The starting design is a 114-residue nanobody that sits against the loops of a cupin type-2 domain-containing protein from unclassified Nitrospirota. All structures here, and the effects of all mutations, come from computational prediction rather than measurement.

Target: MDRFPEFIRDTANAVASRYRSEGVHGYVFDGAKGAQAVLFECHAGGVSKEHVHPFDEYFLVIQGEYTLGIEGREITMKAGQEYHIPPGVPHDGRFIPGTRTINVFGGKRAEREG

Starting binder: QVQLVESGGGLVQAGGSLRLSCAASGSISSFLAMGWYRQAPGKQRELVAAITSGGIINYADSVKGRFTLSRDNAKNTVYLQMNSLKPEDTAVYYCNVQDDESYWGQGTQVTVSS

Numbering is sequential along each chain, not an antibody scheme. The binder's A33, L47 and A50 gather around target P54, while its Y37 and W104 rest on target V52. In CDR1, L32 lies against target Y19, K108 and R109. In CDR3, Q98 meets target H51 and V52, D99 and D100 form salt bridges with target R18, and E101 pairs with target K49. Each candidate mutates the incumbent, the best binder so far.

## Candidate 1: L32H and Q98S

Incorporating L32H and Q98S is predicted to reduce affinity. H32 keeps target R109 but trades Y19 and K108 for F55. The shorter S98 retains the hydrogen bond to the target's V52 backbone but no longer packs against H51 or V52. Either mutation could be responsible.

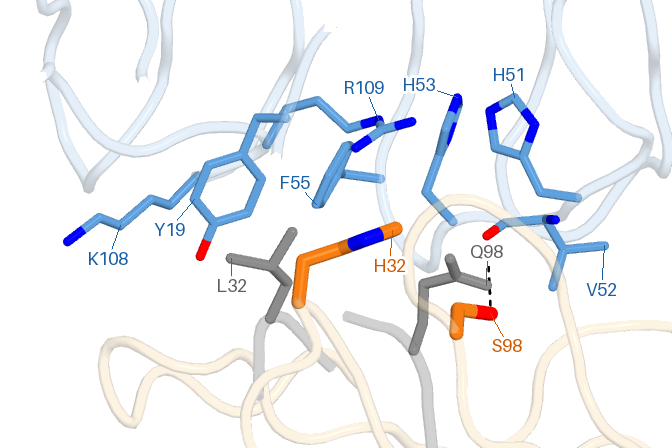
L32H and Q98S near target Y19, H51, V52 and R109, with old side chains gray, new ones orange and target residues blue. Each close-up shows one of several predicted models, with close polar atoms joined by dashes; the text counts only contacts that most of the models share.

## Candidate 2: Q98W

If Q98W is made, the binder is expected to bind much worse. Tryptophan keeps target H51 and reaches H53, F55 and R109, but gives up glutamine's hydrogen bond to V52. Binder D100 also loses its salt bridge to target R18, suggesting that the bulky ring displaces CDR3.

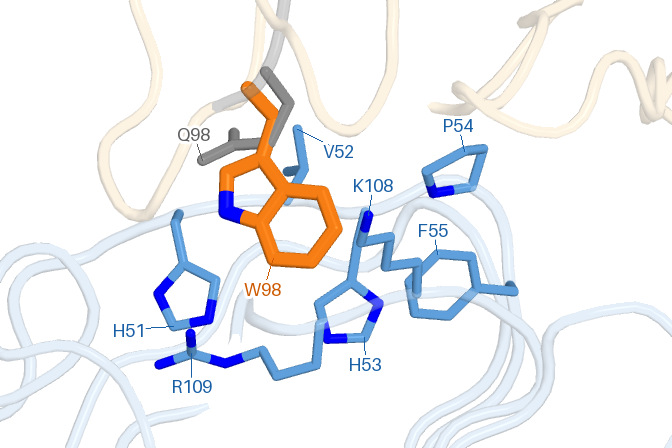
Q98W with target H51, V52, H53, F55 and R109.

## Candidate 3: A33K

In silico, the A33K variant's predicted affinity declines sharply relative to the incumbent. Alanine sits against target P54, whereas the lysine variant cannot be placed reliably. A long, charged side chain probably fits poorly beside the nonpolar proline ring.

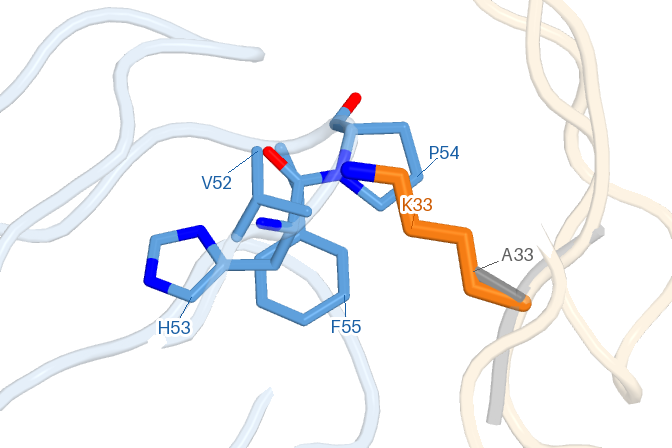
A33K, laid onto the earlier design's pose, near target P54 and F55.

## Candidate 4: L32D

In simulations of the complex, the L32D variant is predicted to bind far less favorably than the incumbent, and its position is uncertain. Aspartate might seem a natural partner for target K108 and R109. Leucine, however, probably uses their hydrocarbon stems and the Y19 ring as a greasy surface, which a short carboxylate cannot cover.

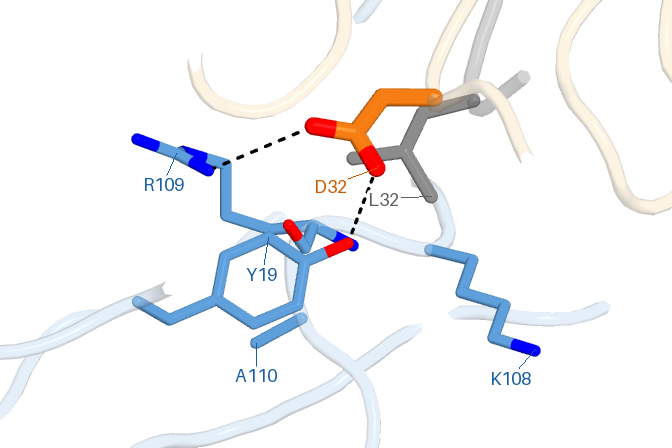
L32D with target Y19, K108 and R109.

## Candidate 5: N58V

With N58V, the binder is now predicted to bind more readily. Asparagine in CDR2 hydrogen-bonds to the backbone of target P54, while valine only grazes that residue, so the contacts do not explain the gain. This candidate becomes the incumbent.

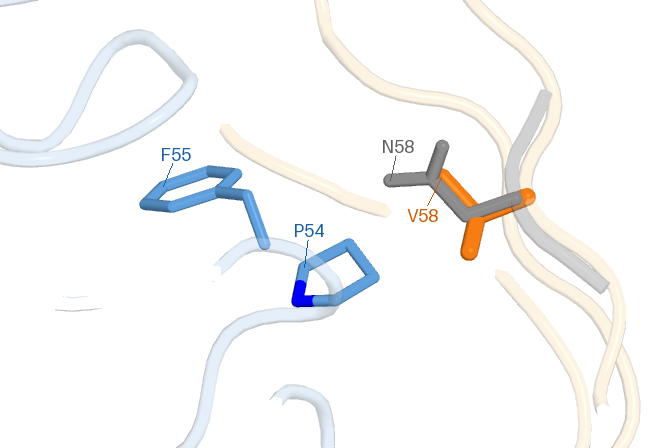
N58V beside target P54 and F55.

## Candidate 6: Q98V

Incorporating Q98V is expected to reduce affinity. Valine only brushes target V52, H53 and P54, losing glutamine's packing on H51 and its hydrogen bond to V52. Binder S102 picks up both contacts, apparently without making up for the short side chain.

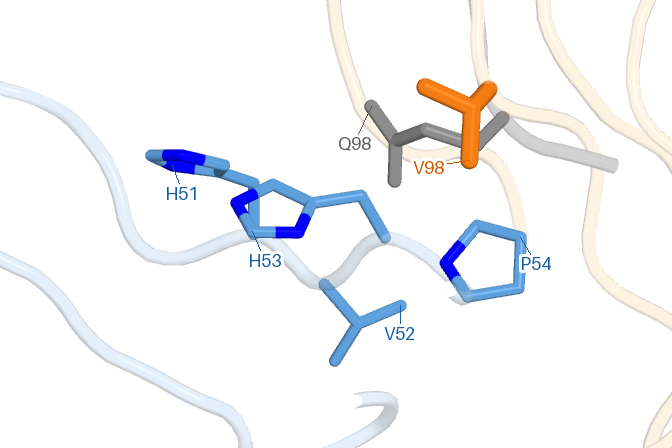
Q98V with target H51, V52, H53 and P54.

## Candidate 7: S30Y and L32Y

If S30Y and L32Y are made, the modelled binder binds much worse. Serine scarcely reaches target R18, whereas Y30 lies against target Y19 and E111. Y32 leaves target Y19 and K108 for H53 and F55 and hydrogen-bonds to R109, while binder Q98 loses its bond to target V52. The added rings may crowd the interface, though their separate effects are unknown.

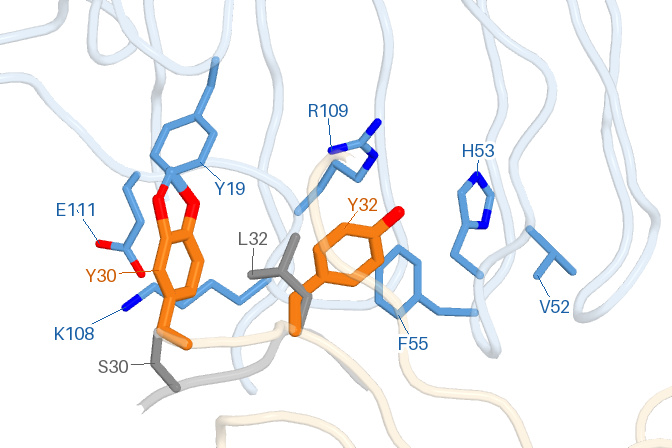
S30Y and L32Y with target Y19, H53, F55, R109 and E111.

## Candidate 8: N96F

In silico, the N96F variant's predicted affinity falls far below the incumbent's. Asparagine makes only glancing contact with target V52, and no dependable complex emerges with phenylalanine. Light contact need not mean that there is room for a ring.

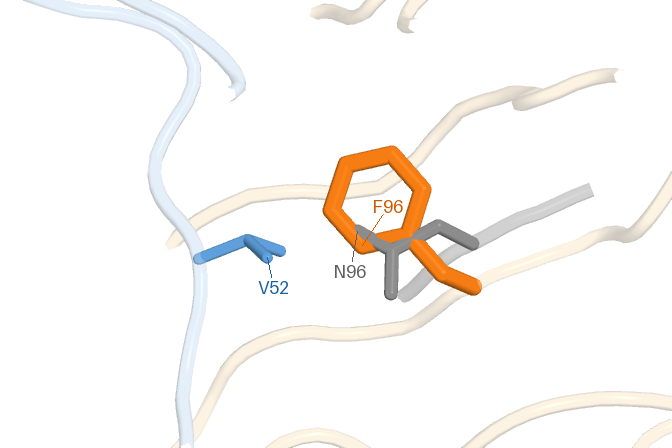
N96F beside target V52.

## Candidate 9: Q98F and D100Y

In simulations, the variant with Q98F and D100Y is predicted to bind more favorably than the incumbent. F98 exchanges the hydrogen bond to target V52 for a place among the rings of H51, H53 and F55. Y100 gives up the salt bridge to target R18, lies against Y19, R20 and R109, and hydrogen-bonds to S21. Binder S102 takes over the bond to the target's V52 backbone. Aromatic packing plausibly outweighs the lost polar contacts, although this comparison cannot divide the credit. Both mutations are carried forward.

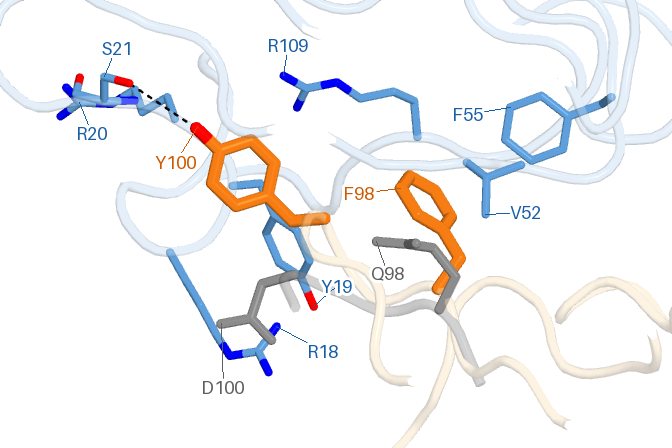
Q98F and D100Y with target Y19, R20, S21, F55 and R109.

## Candidate 10: S102Q

With S102Q, the binder is predicted to bind about as before. Glutamine preserves serine's contact with target H51 and its hydrogen bond to the V52 backbone. Extra packing against V52 brings no clear benefit, so the incumbent keeps serine.

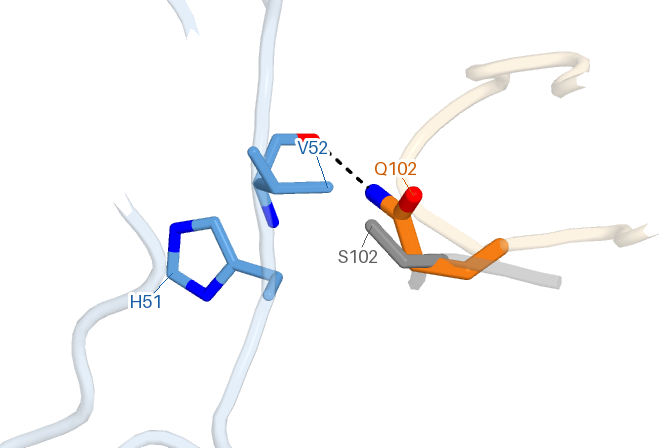
S102Q beside target H51 and V52.

## Candidate 11: F98M

Incorporating F98M is predicted to reduce affinity greatly. Methionine still touches target H53 and F55 but loses H51, and binder Y100 trades a hydrogen bond to the target's S21 backbone for one to R109. Hydrophobicity alone seems insufficient here: phenylalanine's flat, rigid shape probably matters.

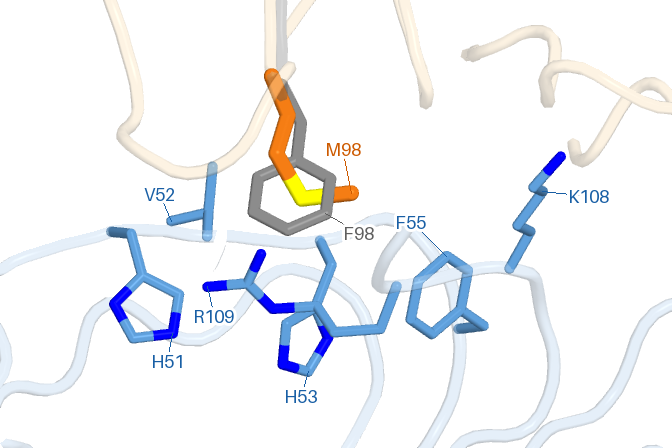
F98M with target H51, H53 and F55.

## Candidate 12: A50K and D99N

If A50K and D99N are made, the binder is expected to bind far worse. The variant has no trustworthy placement, leaving only the old contacts as clues. Lysine adds bulk and charge where alanine meets target P54, and asparagine removes the charge that pairs with target R18. Either could account for the decline.

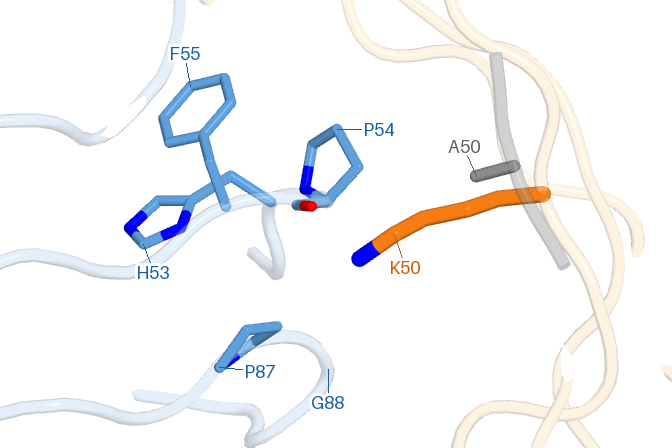
A50K with target P54, P87 and G88.

## Candidate 13: A50G

In silico, the A50G variant's predicted affinity improves over the incumbent. Without alanine's methyl group, this position hardly touches target P54, but binder T52 regains a contact with target F55 that disappears in candidate 9. The extra room may let CDR2 settle closer. A50G joins the incumbent.

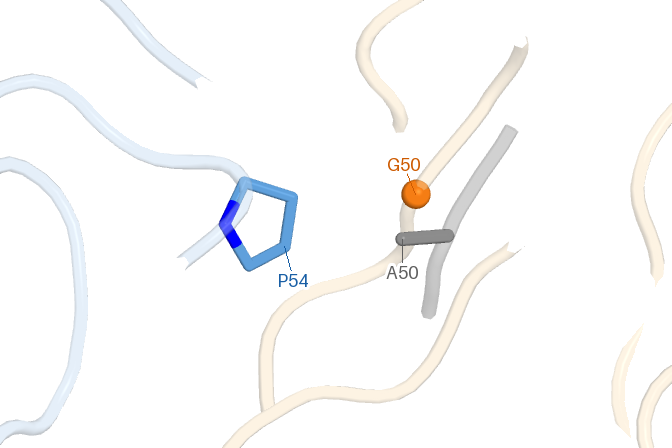
A50G beside target P54.

## Candidate 14: A33S and Y100D

In simulations, the variant with A33S and Y100D is predicted to bind less favorably than the incumbent. S33 keeps target P54 and adds F55. D100 keeps target Y19 and forms a salt bridge with R109, but lacks tyrosine's packing on R20 and R109. Binder L32 also comes away from target Y19, K108 and R109. Lost packing is a likely cause, though neither mutation is isolated.

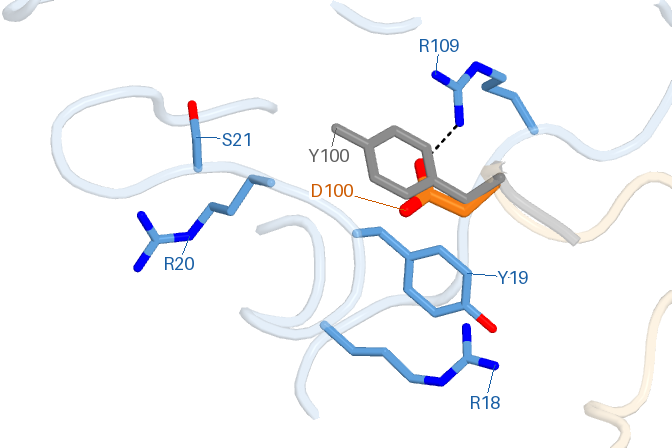
Y100D with target Y19, R20 and R109.

## Candidate 15: Y100F

With Y100F, the modelled binder binds much as before. Phenylalanine covers the same target residues, Y19, R20 and R109, suggesting that the ring matters more than the hydroxyl. The incumbent retains tyrosine.

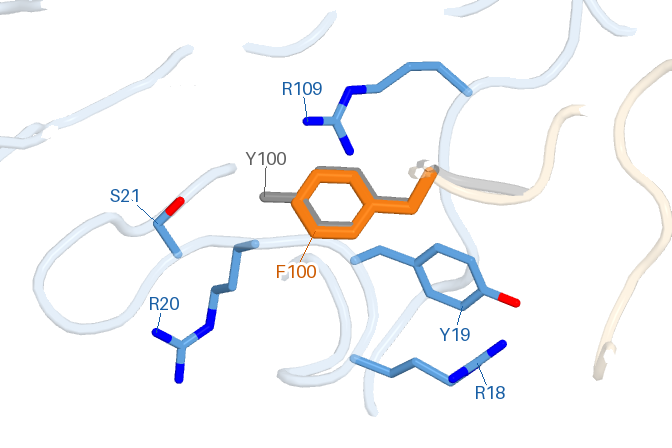
Y100F with target Y19, R20 and R109.

## Candidate 16: I51A and Y100R

Incorporating I51A and Y100R is predicted to reduce affinity. Binder position 51 only skims target P54 with either side chain. R100 keeps target Y19 and R20 and hydrogen-bonds to S21 and the R18 and R20 backbones, but loses R109. Binder S30 also loses the incumbent's hydrogen bond to target E111. Positive charge may suit this arginine-rich patch poorly, or removing isoleucine may loosen CDR2.

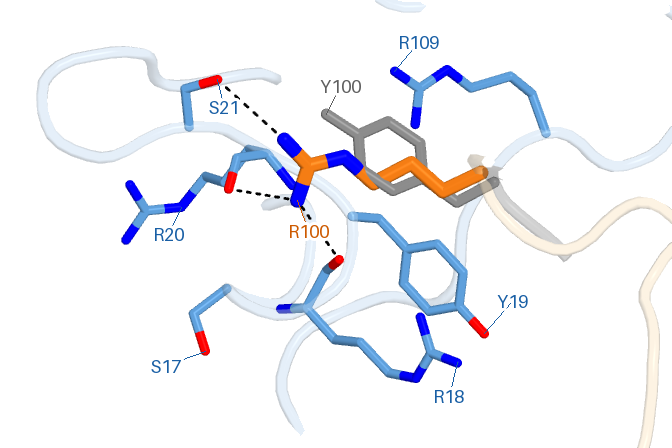
Y100R with target R18, Y19, R20, S21 and R109.

## Candidate 17: S30V and Y103Q

If S30V and Y103Q are made, the binder is expected to bind worse. Valine cannot supply serine's hydrogen bond to target E111, and glutamine does not maintain tyrosine's faint contact with target R18. Neither new residue engages the target consistently, and binder F98 loses touch with target R109. Either mutation may contribute.

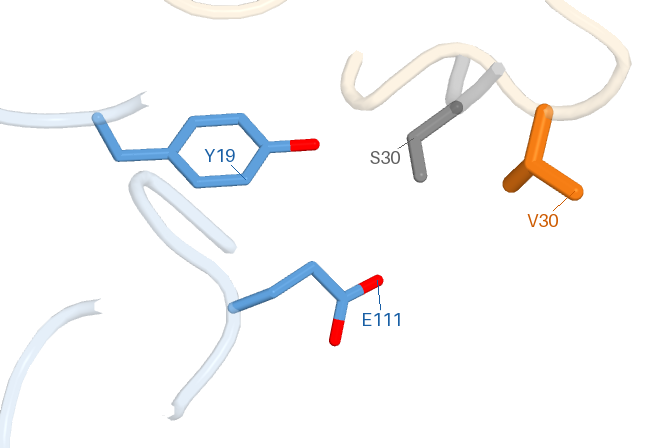
S30V near target Y19 and E111.

## The final design

The best design is candidate 13, which carries A50G, N58V, Q98F and D100Y. It is predicted to bind far better than the starting design, and its interface is modelled with confidence.

Final binder: QVQLVESGGGLVQAGGSLRLSCAASGSISSFLAMGWYRQAPGKQRELVAGITSGGIIVYADSVKGRFTLSRDNAKNTVYLQMNSLKPEDTAVYYCNVFDYESYWGQGTQVTVSS

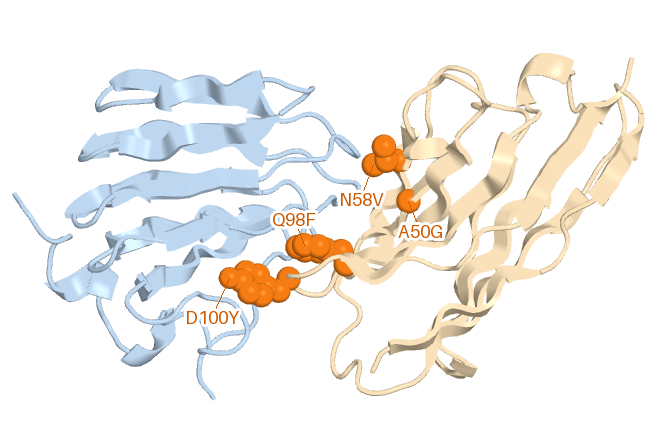
The whole final complex, with the target pale blue, the binder pale orange and side chains that differ from the start as orange spheres.

## What this target wants

The predictions favor aromatic rings at two CDR3 positions. At binder position 98, phenylalanine suits target H51, H53 and F55; methionine is a poor substitute, and tryptophan and valine fare worse than the original glutamine. At binder position 100, tyrosine and phenylalanine serve about equally against target Y19, R20 and R109.

Around target P54, the predictions favor compact, uncharged binder residues: alanine at 33, glycine at 50 and valine at 58. At binder position 32 they prefer leucine, despite the positive charges nearby. The favored design also keeps framework Y37, L47 and W104 against the patch formed by target V52, P54, P87 and G88. Its polar links run from binder S30 to target E111, D99 to target R18 and Y19, E101 to target K49, and S102 to the target's V52 backbone, where glutamine also serves.

The clearest things to avoid in the binder, by these predictions, are lysine at 33, aspartate at 32, phenylalanine at 96, tryptophan or methionine at 98, paired tyrosines at 30 and 32, and the combination of A50K with D99N.